# Designing a nanobody against an Oppiidae lipid-recognition protein

How can one binder satisfy a surface that mixes nonpolar side chains, lysine charges and exposed backbone across strands, a loop and a short helical stretch? That is the problem posed by this site on an MD-2-related lipid-recognition domain-containing protein from Oppiidae. The structures and outcomes described here are a model's predictions, plausible but unverified by experiment.

Target, possibly one domain of the protein: MYRLMCLAVLVAFVSAKGLPYKDCAHHEVTDFEITGCTTNPCTLHKGSNITVTVEFVANQDSATAELDLIAKIGELELPIPAPDKNACHFMKCPLKKGETHKLVYPATIPAAAPTIEADVTAKLKGEHGDLVCGTVHGDIQD

Starting nanobody: QVQLQESGGGLVQPGGSLRLSCAASGTPNALYFAGWYRQAPGKERELVASIIDGDYTIYAESVEGRFTISRDNVKNTLYLQMNSLKPEDTAMYYCRDFISDSWGQGTQVTVSS

Computed backbone of the complex, before any changes:
Amino acid sequence: MYRLMCLAVLVAFVSAKGLPYKDCAHHEVTDFEITGCTTNPCTLHKGSNITVTVEFVANQDSATAELDLIAKIGELELPIPAPDKNACHFMKCPLKKGETHKLVYPATIPAAAPTIEADVTAKLKGEHGDLVCGTVHGDIQD
Amino acid sequence: QVQLQESGGGLVQPGGSLRLSCAASGTPNALYFAGWYRQAPGKERELVASIIDGDYTIYAESVEGRFTISRDNVKNTLYLQMNSLKPEDTAMYYCRDFISDSWGQGTQVTVSS
Repeated sequence: MYRLMCLAVLVAFVSAKGLPYKDCAHHEVTDFEITGCTTNPCTLHKGSNITVTVEFVANQDSATAELDLIAKIGELELPIPAPDKNACHFMKCPLKKGETHKLVYPATIPAAAPTIEADVTAKLKGEHGDLVCGTVHGDIQD
Repeated sequence: QVQLQESGGGLVQPGGSLRLSCAASGTPNALYFAGWYRQAPGKERELVASIIDGDYTIYAESVEGRFTISRDNVKNTLYLQMNSLKPEDTAMYYCRDFISDSWGQGTQVTVSS
């Protein structure tokens, strides 16, 4: 039981391309990158500018795409306010089912952010449910 | 490493026009995924327009119909055409290349009599 659970967890962190992450949807993502990250866990620095790049296959037609971020620190789950929840500002919309789409989402790690480790789950929500869902272990440092 | 230089800001009367430029150097293919941001005194920096893959354009509601973002492929330059300017458009304007995470130094736009 112990060995089986460990193997399953390790396999869950492998993606097709780019940065490994834990999928929480149906493997829509085909490439995933974060500036300054080559591994998961990922160390990010306060005040730095980053870009999150996601290529994925749309699982639905959708005129909208809303970004939802949740941090999990131990058992505590907290929403992370995204600087812009409208992902259509950073990719071509509308989405067409079966087509590959590329999101290029620029962000800045707040200089006032705490030094913490958290599992960050990102969902991109369309009109008919989740478009993508992935979790990365983040480590915010100076 | 990408370096961005904004220009074209200045003082203009309400209803006037300005064209901002953001020239990129250091790499031949910058500003295909890019945006113009602005920051008024005492306020947070906000996205006013973005360009996706060099041709698809998106605008904040406050500037839609008045501002136009565009890119010149030959000059590796991003533009913001600002028409029908209002006092509330007064801000420091910055360009950002999303891929390289680069910002320019900013150019001041002041709309006042």

Numbering is sequential along each chain and follows no antibody scheme. All substitutions are in the nanobody, and each trial is made from and compared with the working design, the best so far.

Trial 1. What do Y56→L and I58→F in CDR2 do? Result: Predicted affinity is lower. Y56 originally packs against target K92 and hydrogen-bonds to the C93 backbone, while I58 rests on target H89. The variant has no reliable pose, so its contacts are unknown. Leucine's lack of a hydroxyl or phenylalanine's bulk could be responsible.

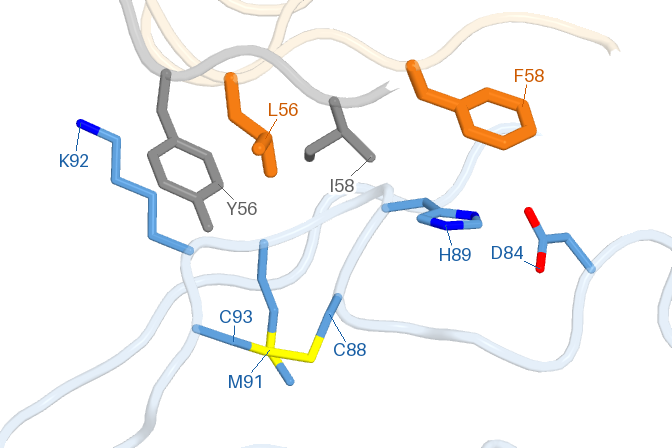
Y56→L and I58→F near target H89, K92 and C93, with old side chains gray, new ones orange and target residues blue. In every panel, a dashed line is a polar contact in that particular model; only those that persist from model to model count as bonds in the text.

Trial 2. How do F98→L and D101→N in CDR3 fare? Result: The variant ranks higher and becomes the working design. L98 keeps the backbone hydrogen bond to target T51 and the packing on P106 but gives up F90. Whereas D101 only packs on target N49, N101 also touches P106 and hydrogen-bonds with N49 and the I50 and A107 backbones. An amide can donate hydrogen bonds that a carboxylate cannot, which may outweigh losses that include binder S50's bond to the target H89 backbone.

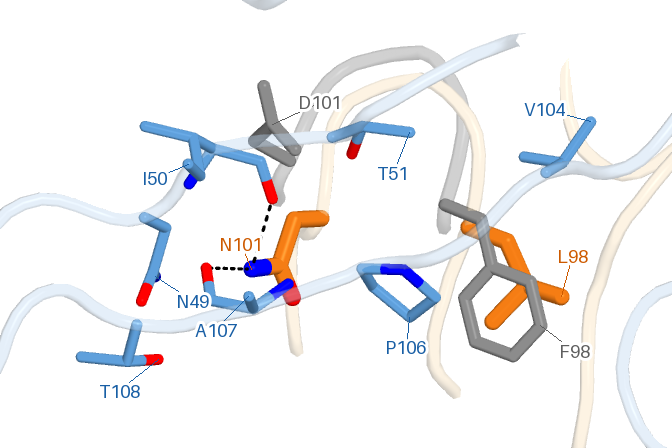
D101→N and F98→L near target N49, I50, T51, P106 and A107.

Trial 3. What follows from I52→L and I58→V in CDR2? Result: This is a far poorer predicted binder. In the working design, I52 lies against target F90 and M91, and I58 against H89. Both replacements stay nonpolar, yet the model cannot place the variant with confidence, suggesting that shape matters at one or both positions.

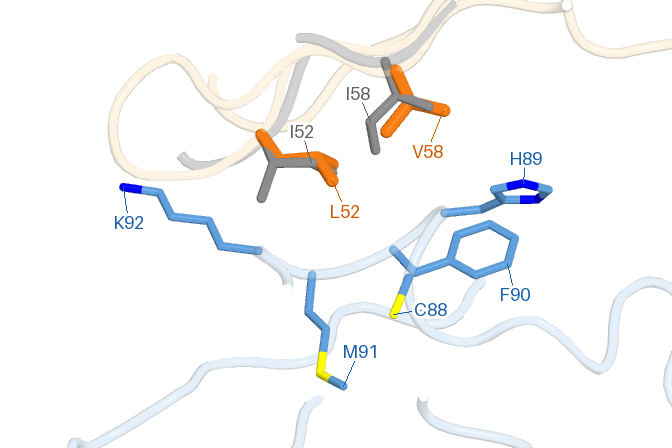
I52→L and I58→V laid onto the earlier pose, near target H89, F90 and M91.

Trial 4. What about F33→W in CDR1 with R96→K in CDR3? Result: The pair comes out far behind in the prediction. F33 normally covers target K102 and V104, and R96 leans on P106. No dependable pose remains. The larger indole may fit badly, or lysine may be a poor stand-in for arginine's flat guanidinium group.

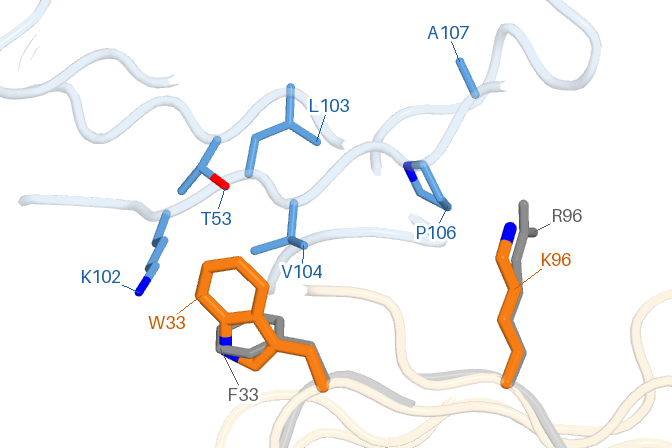
F33→W and R96→K laid onto the earlier pose, near target K102, V104 and P106.

Trial 5. How does the design respond to F33→K in CDR1 and I99→V in CDR3? Result: Predicted affinity is much lower. Both original residues pack on target V104, and I99's backbone bonds to T51. The variant's placement is uncertain, but the substitutions plausibly thin the nonpolar cover over V104 and bring a positive charge near target K102.

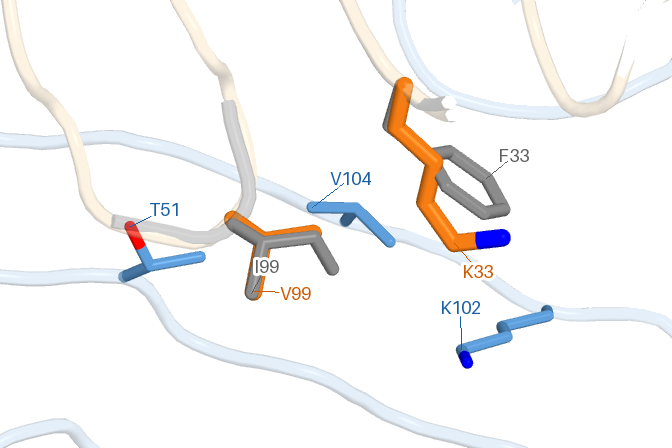
I99→V and F33→K laid onto the earlier pose, near target T51, K102 and V104.

Trial 6. Where do L98→F and I99→L in CDR3 leave the design? Result: It ranks far lower, without a trustworthy pose. The original residues bond to target T51 through their backbones and pack on P106 and V104, respectively. Since the starting design accommodates F98, suspicion falls on leucine's different branching at 99, though that substitution is not isolated.

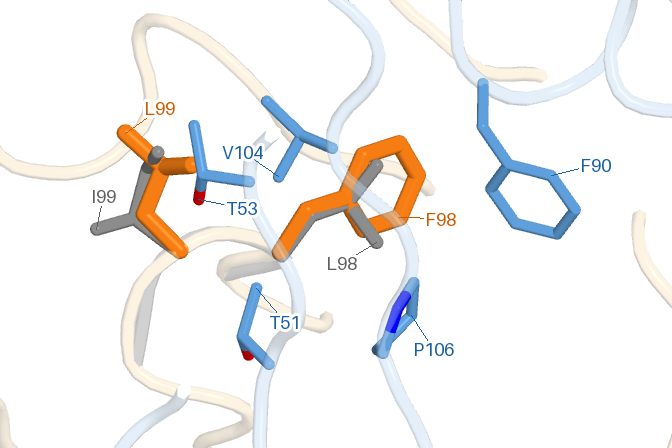
I99→L and L98→F laid onto the earlier pose, near target T51, F90, V104 and P106.

Trial 7. What is the effect of D53→H in CDR2 and N101→A in CDR3? Result: The variant is a much poorer predicted binder, and its pose is unresolved. Histidine lacks the negative charge behind D53's salt bridge with target K92. Alanine lacks the amide with which N101 reaches the target I50 and A107 backbones. Either loss could contribute.

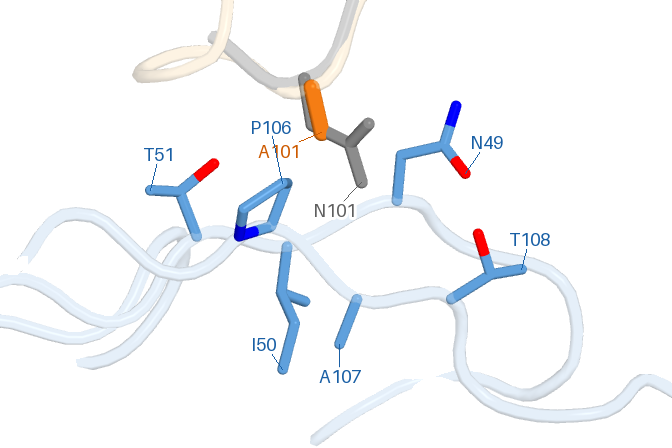
N101→A laid onto the earlier pose, near target N49, I50 and A107.

Trial 8. How do T57→I in CDR2 and N101→D in CDR3 compare? Result: They fall far behind in the prediction, with no settled pose. T57 has no steady target contact to lose. Aspartate cannot donate N101's hydrogen bonds to the target backbone, a likely cost, although the starting design adopts a pose with D101 and T57→I could affect the loop indirectly.

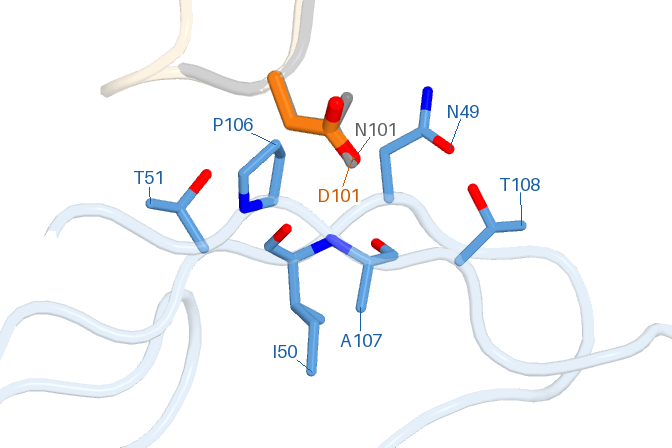
N101→D laid onto the earlier pose, near target I50, P106 and A107.

Trial 9. What happens with S100→A and N101→L in CDR3? Result: Predicted affinity is far lower. S100 only grazes target T51, whereas N101 is closely engaged with N49, I50, P106 and A107. The model finds no convincing placement. Leucine is roughly asparagine's size but nonpolar, so lost hydrogen bonding is a reasonable explanation.

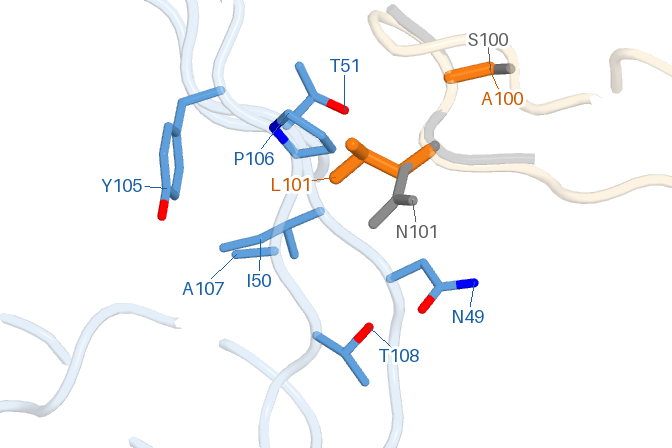
N101→L and S100→A laid onto the earlier pose, near target N49, I50, T51 and A107.

Trial 10. What comes of D55→T in CDR2 with N101→D in CDR3? Result: This combination ranks much lower and yields no reliable pose. Threonine cannot reproduce D55's salt bridge with target K92, and aspartate again removes the donor facing the target I50 and A107 backbones. Their shares of the decline cannot be separated.

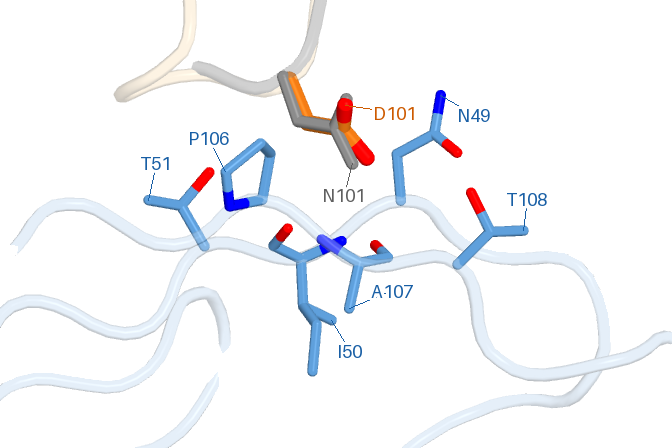
N101→D laid onto the earlier pose, near target N49, I50 and A107.

Trial 11. How do F33→Y in CDR1 and R96→K in CDR3 perform? Result: Together they make a far poorer predicted binder. The original contacts are with target K102 and V104 for F33 and P106 for R96; the new ones are undetermined. R96→K is shared with trial 4, but position 33 changes both times, so lysine cannot take the blame alone.

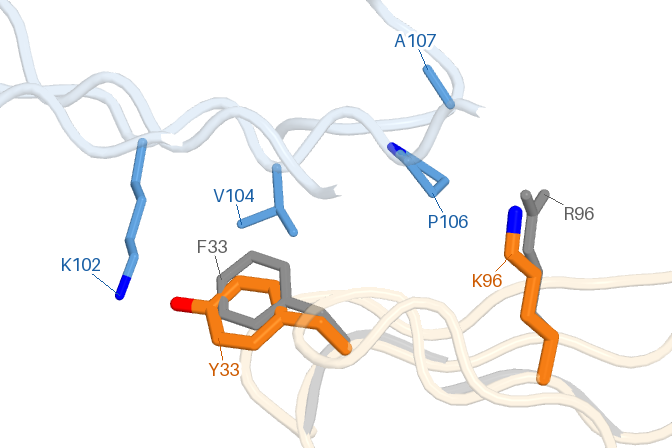
F33→Y and R96→K laid onto the earlier pose, near target K102, V104 and P106.

Trial 12. What do I58→V in CDR2 and L98→F in CDR3 do? Result: The variant comes out far ahead in the prediction and becomes the working design. V58 still packs on target H89. F98 keeps the T51 and P106 contacts and regains target F90, while binder S50 recovers its bond to the H89 backbone. The ring probably spans F90 and P106 better than leucine, though valine may also help. Both substitutions appear in trials 3 and 6, which casts further suspicion on their partners there, I52→L and I99→L.

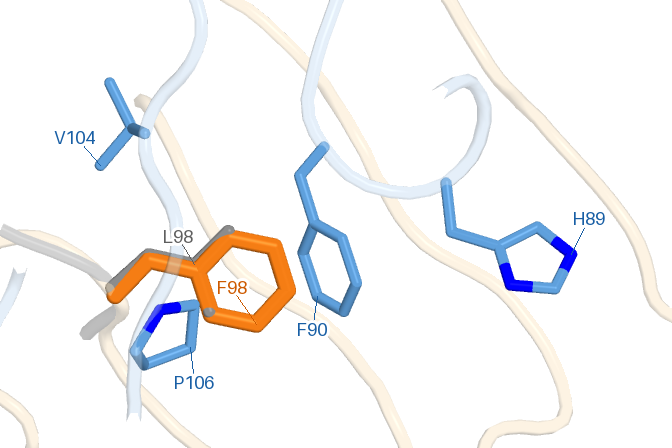
L98→F near target H89, F90, V104 and P106.

Trial 13. What follows from I99→K and N101→Y in CDR3? Result: Predicted affinity is much lower. K99 packs on target N49 in place of I99's contacts with T51 and V104. Y101 merely brushes target P106 and T108, without the bonds to I50 and A107, and binder F33 loses target K102. These longer side chains appear to shift the loop along the strands.

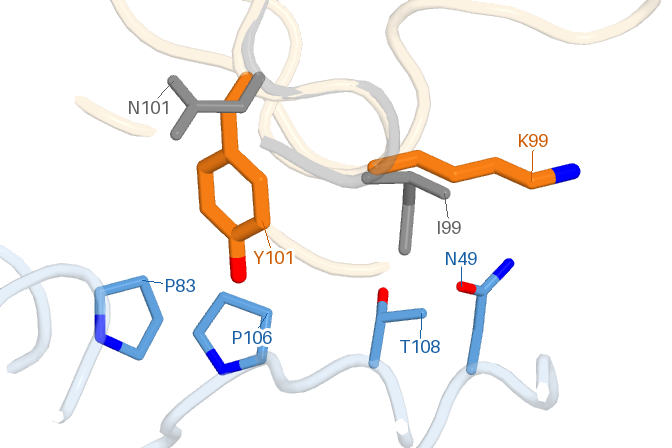
N101→Y and I99→K near target N49, P106 and T108, with the old binder laid onto the new pose.

Trial 14. How do F33→Y in CDR1 and S50→I in CDR2 fare? Result: The variant ranks far lower. Y33 keeps target K102 and V104, but binder I50 trades serine's bond to the H89 backbone for packing on target F90. Binder L47, I52 and F98 lose contact with target H89, K92 and F90, respectively. Binder D53 gains a salt bridge to K92, and Y56 and R96 gain bonds to the target C88 and I50 backbones. These gains apparently cannot offset the disturbed packing, perhaps caused by isoleucine's bulk.

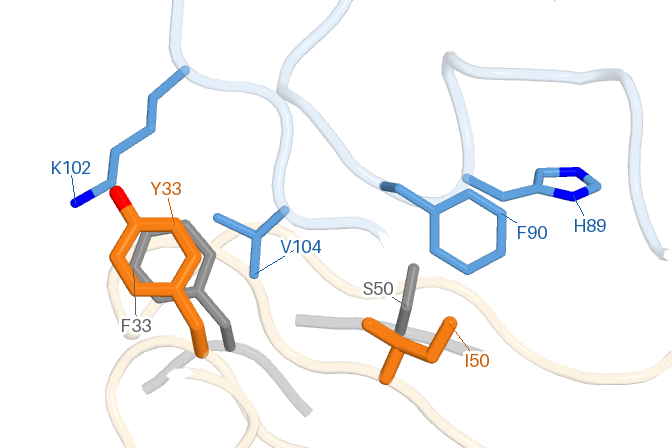
F33→Y and S50→I near target H89, F90, K102 and V104.

Trial 15. What about Y56→E in CDR2 with I99→Q in CDR3? Result: The design becomes a much poorer predicted binder, with no credible pose. Glutamate could in principle pair with target K92, but it lacks the ring that Y56 lays against that lysine. Glutamine puts a polar group where I99 meets target V104. Lost packing at either site may explain the decline.

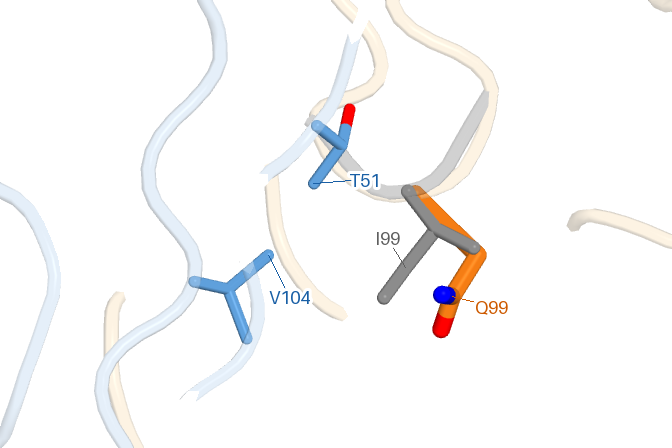
I99→Q laid onto the earlier pose, near target T51 and V104.

Trial 16. What is the effect of D53→N and Y56→F in CDR2? Result: The pair finishes far behind in the prediction, and its placement is uncertain. D53 has only a glancing contact with target K92 in this working design. Phenylalanine keeps Y56's ring but drops the hydroxyl, so losing the bond to the target C93 backbone is a likely factor, alongside the lost charge.

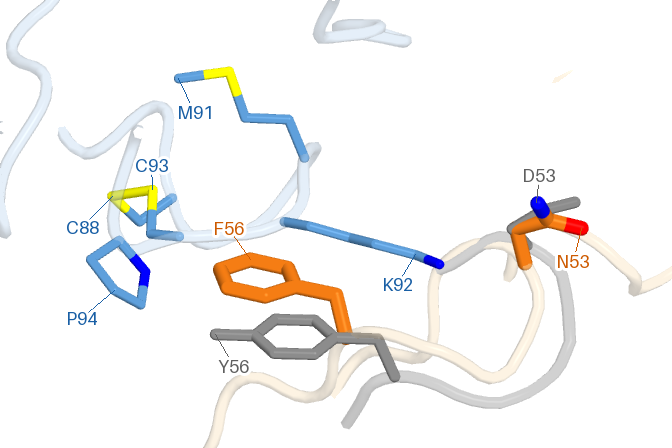
Y56→F and D53→N laid onto the earlier pose, near target K92 and C93.

Trial 17. How does the design respond to S50→T and I52→V in CDR2? Result: Predicted affinity is far lower. S50 bonds to the target H89 backbone, and I52 packs across F90, M91 and K92. Threonine adds a methyl group and valine removes one, yet no secure pose emerges. This suggests a close fit, although the contacts do not reveal which change matters.

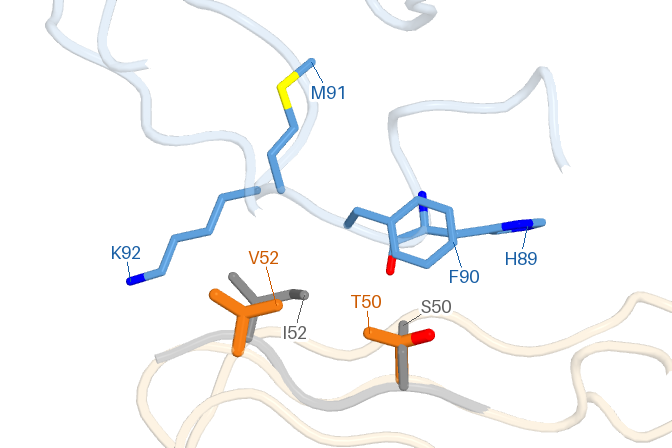
I52→V and S50→T laid onto the earlier pose, near target H89, F90, M91 and K92.

The best design overall comes from trial 12. It differs from the start only by I58→V and D101→N, ranks far higher, and has a confidently predicted interface.

Final nanobody: QVQLQESGGGLVQPGGSLRLSCAASGTPNALYFAGWYRQAPGKERELVASIIDGDYTVYAESVEGRFTISRDNVKNTLYLQMNSLKPEDTAMYYCRDFISNSWGQGTQVTVSS

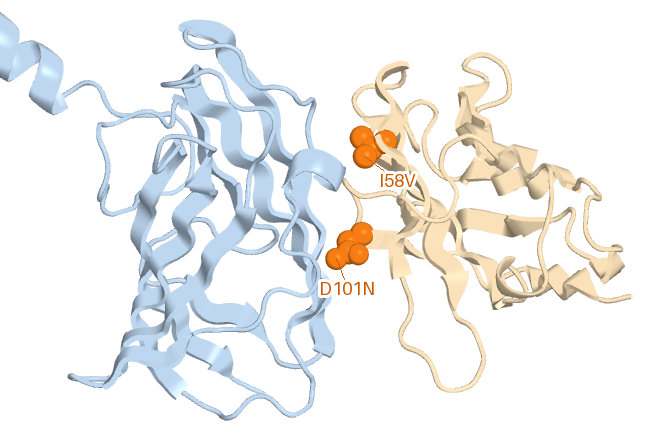
The whole final complex, with the target pale blue, the binder pale orange and side chains that differ from the start as orange spheres.

Along the target's strands, the predictions favor asparagine at binder position 101, bonding to the I50 and A107 backbones. They favor phenylalanine at 98 to span target F90 and P106, with R96 also on P106. Binder F33 and I99 cover target V104, and the backbone at 98 and 99 bonds to T51.

Around the target's helix and loop, they favor a small serine at binder position 50 for the H89 backbone, with framework L47 and V58 packing on H89 and isoleucine at 52 across F90 to K92. Binder D55 supplies a negative charge for K92, while Y56 offers a ring for K92 and a hydroxyl for the C93 backbone.

Because every trial pairs substitutions, these individual preferences remain inferences. The predictions argue against replacing the amide at 101, adding bulk at 50, removing the hydroxyl at 56, or putting polar side chains against target V104. Even conservative swaps at 33, 52, 96 and 99 appear only in poorer predicted binders.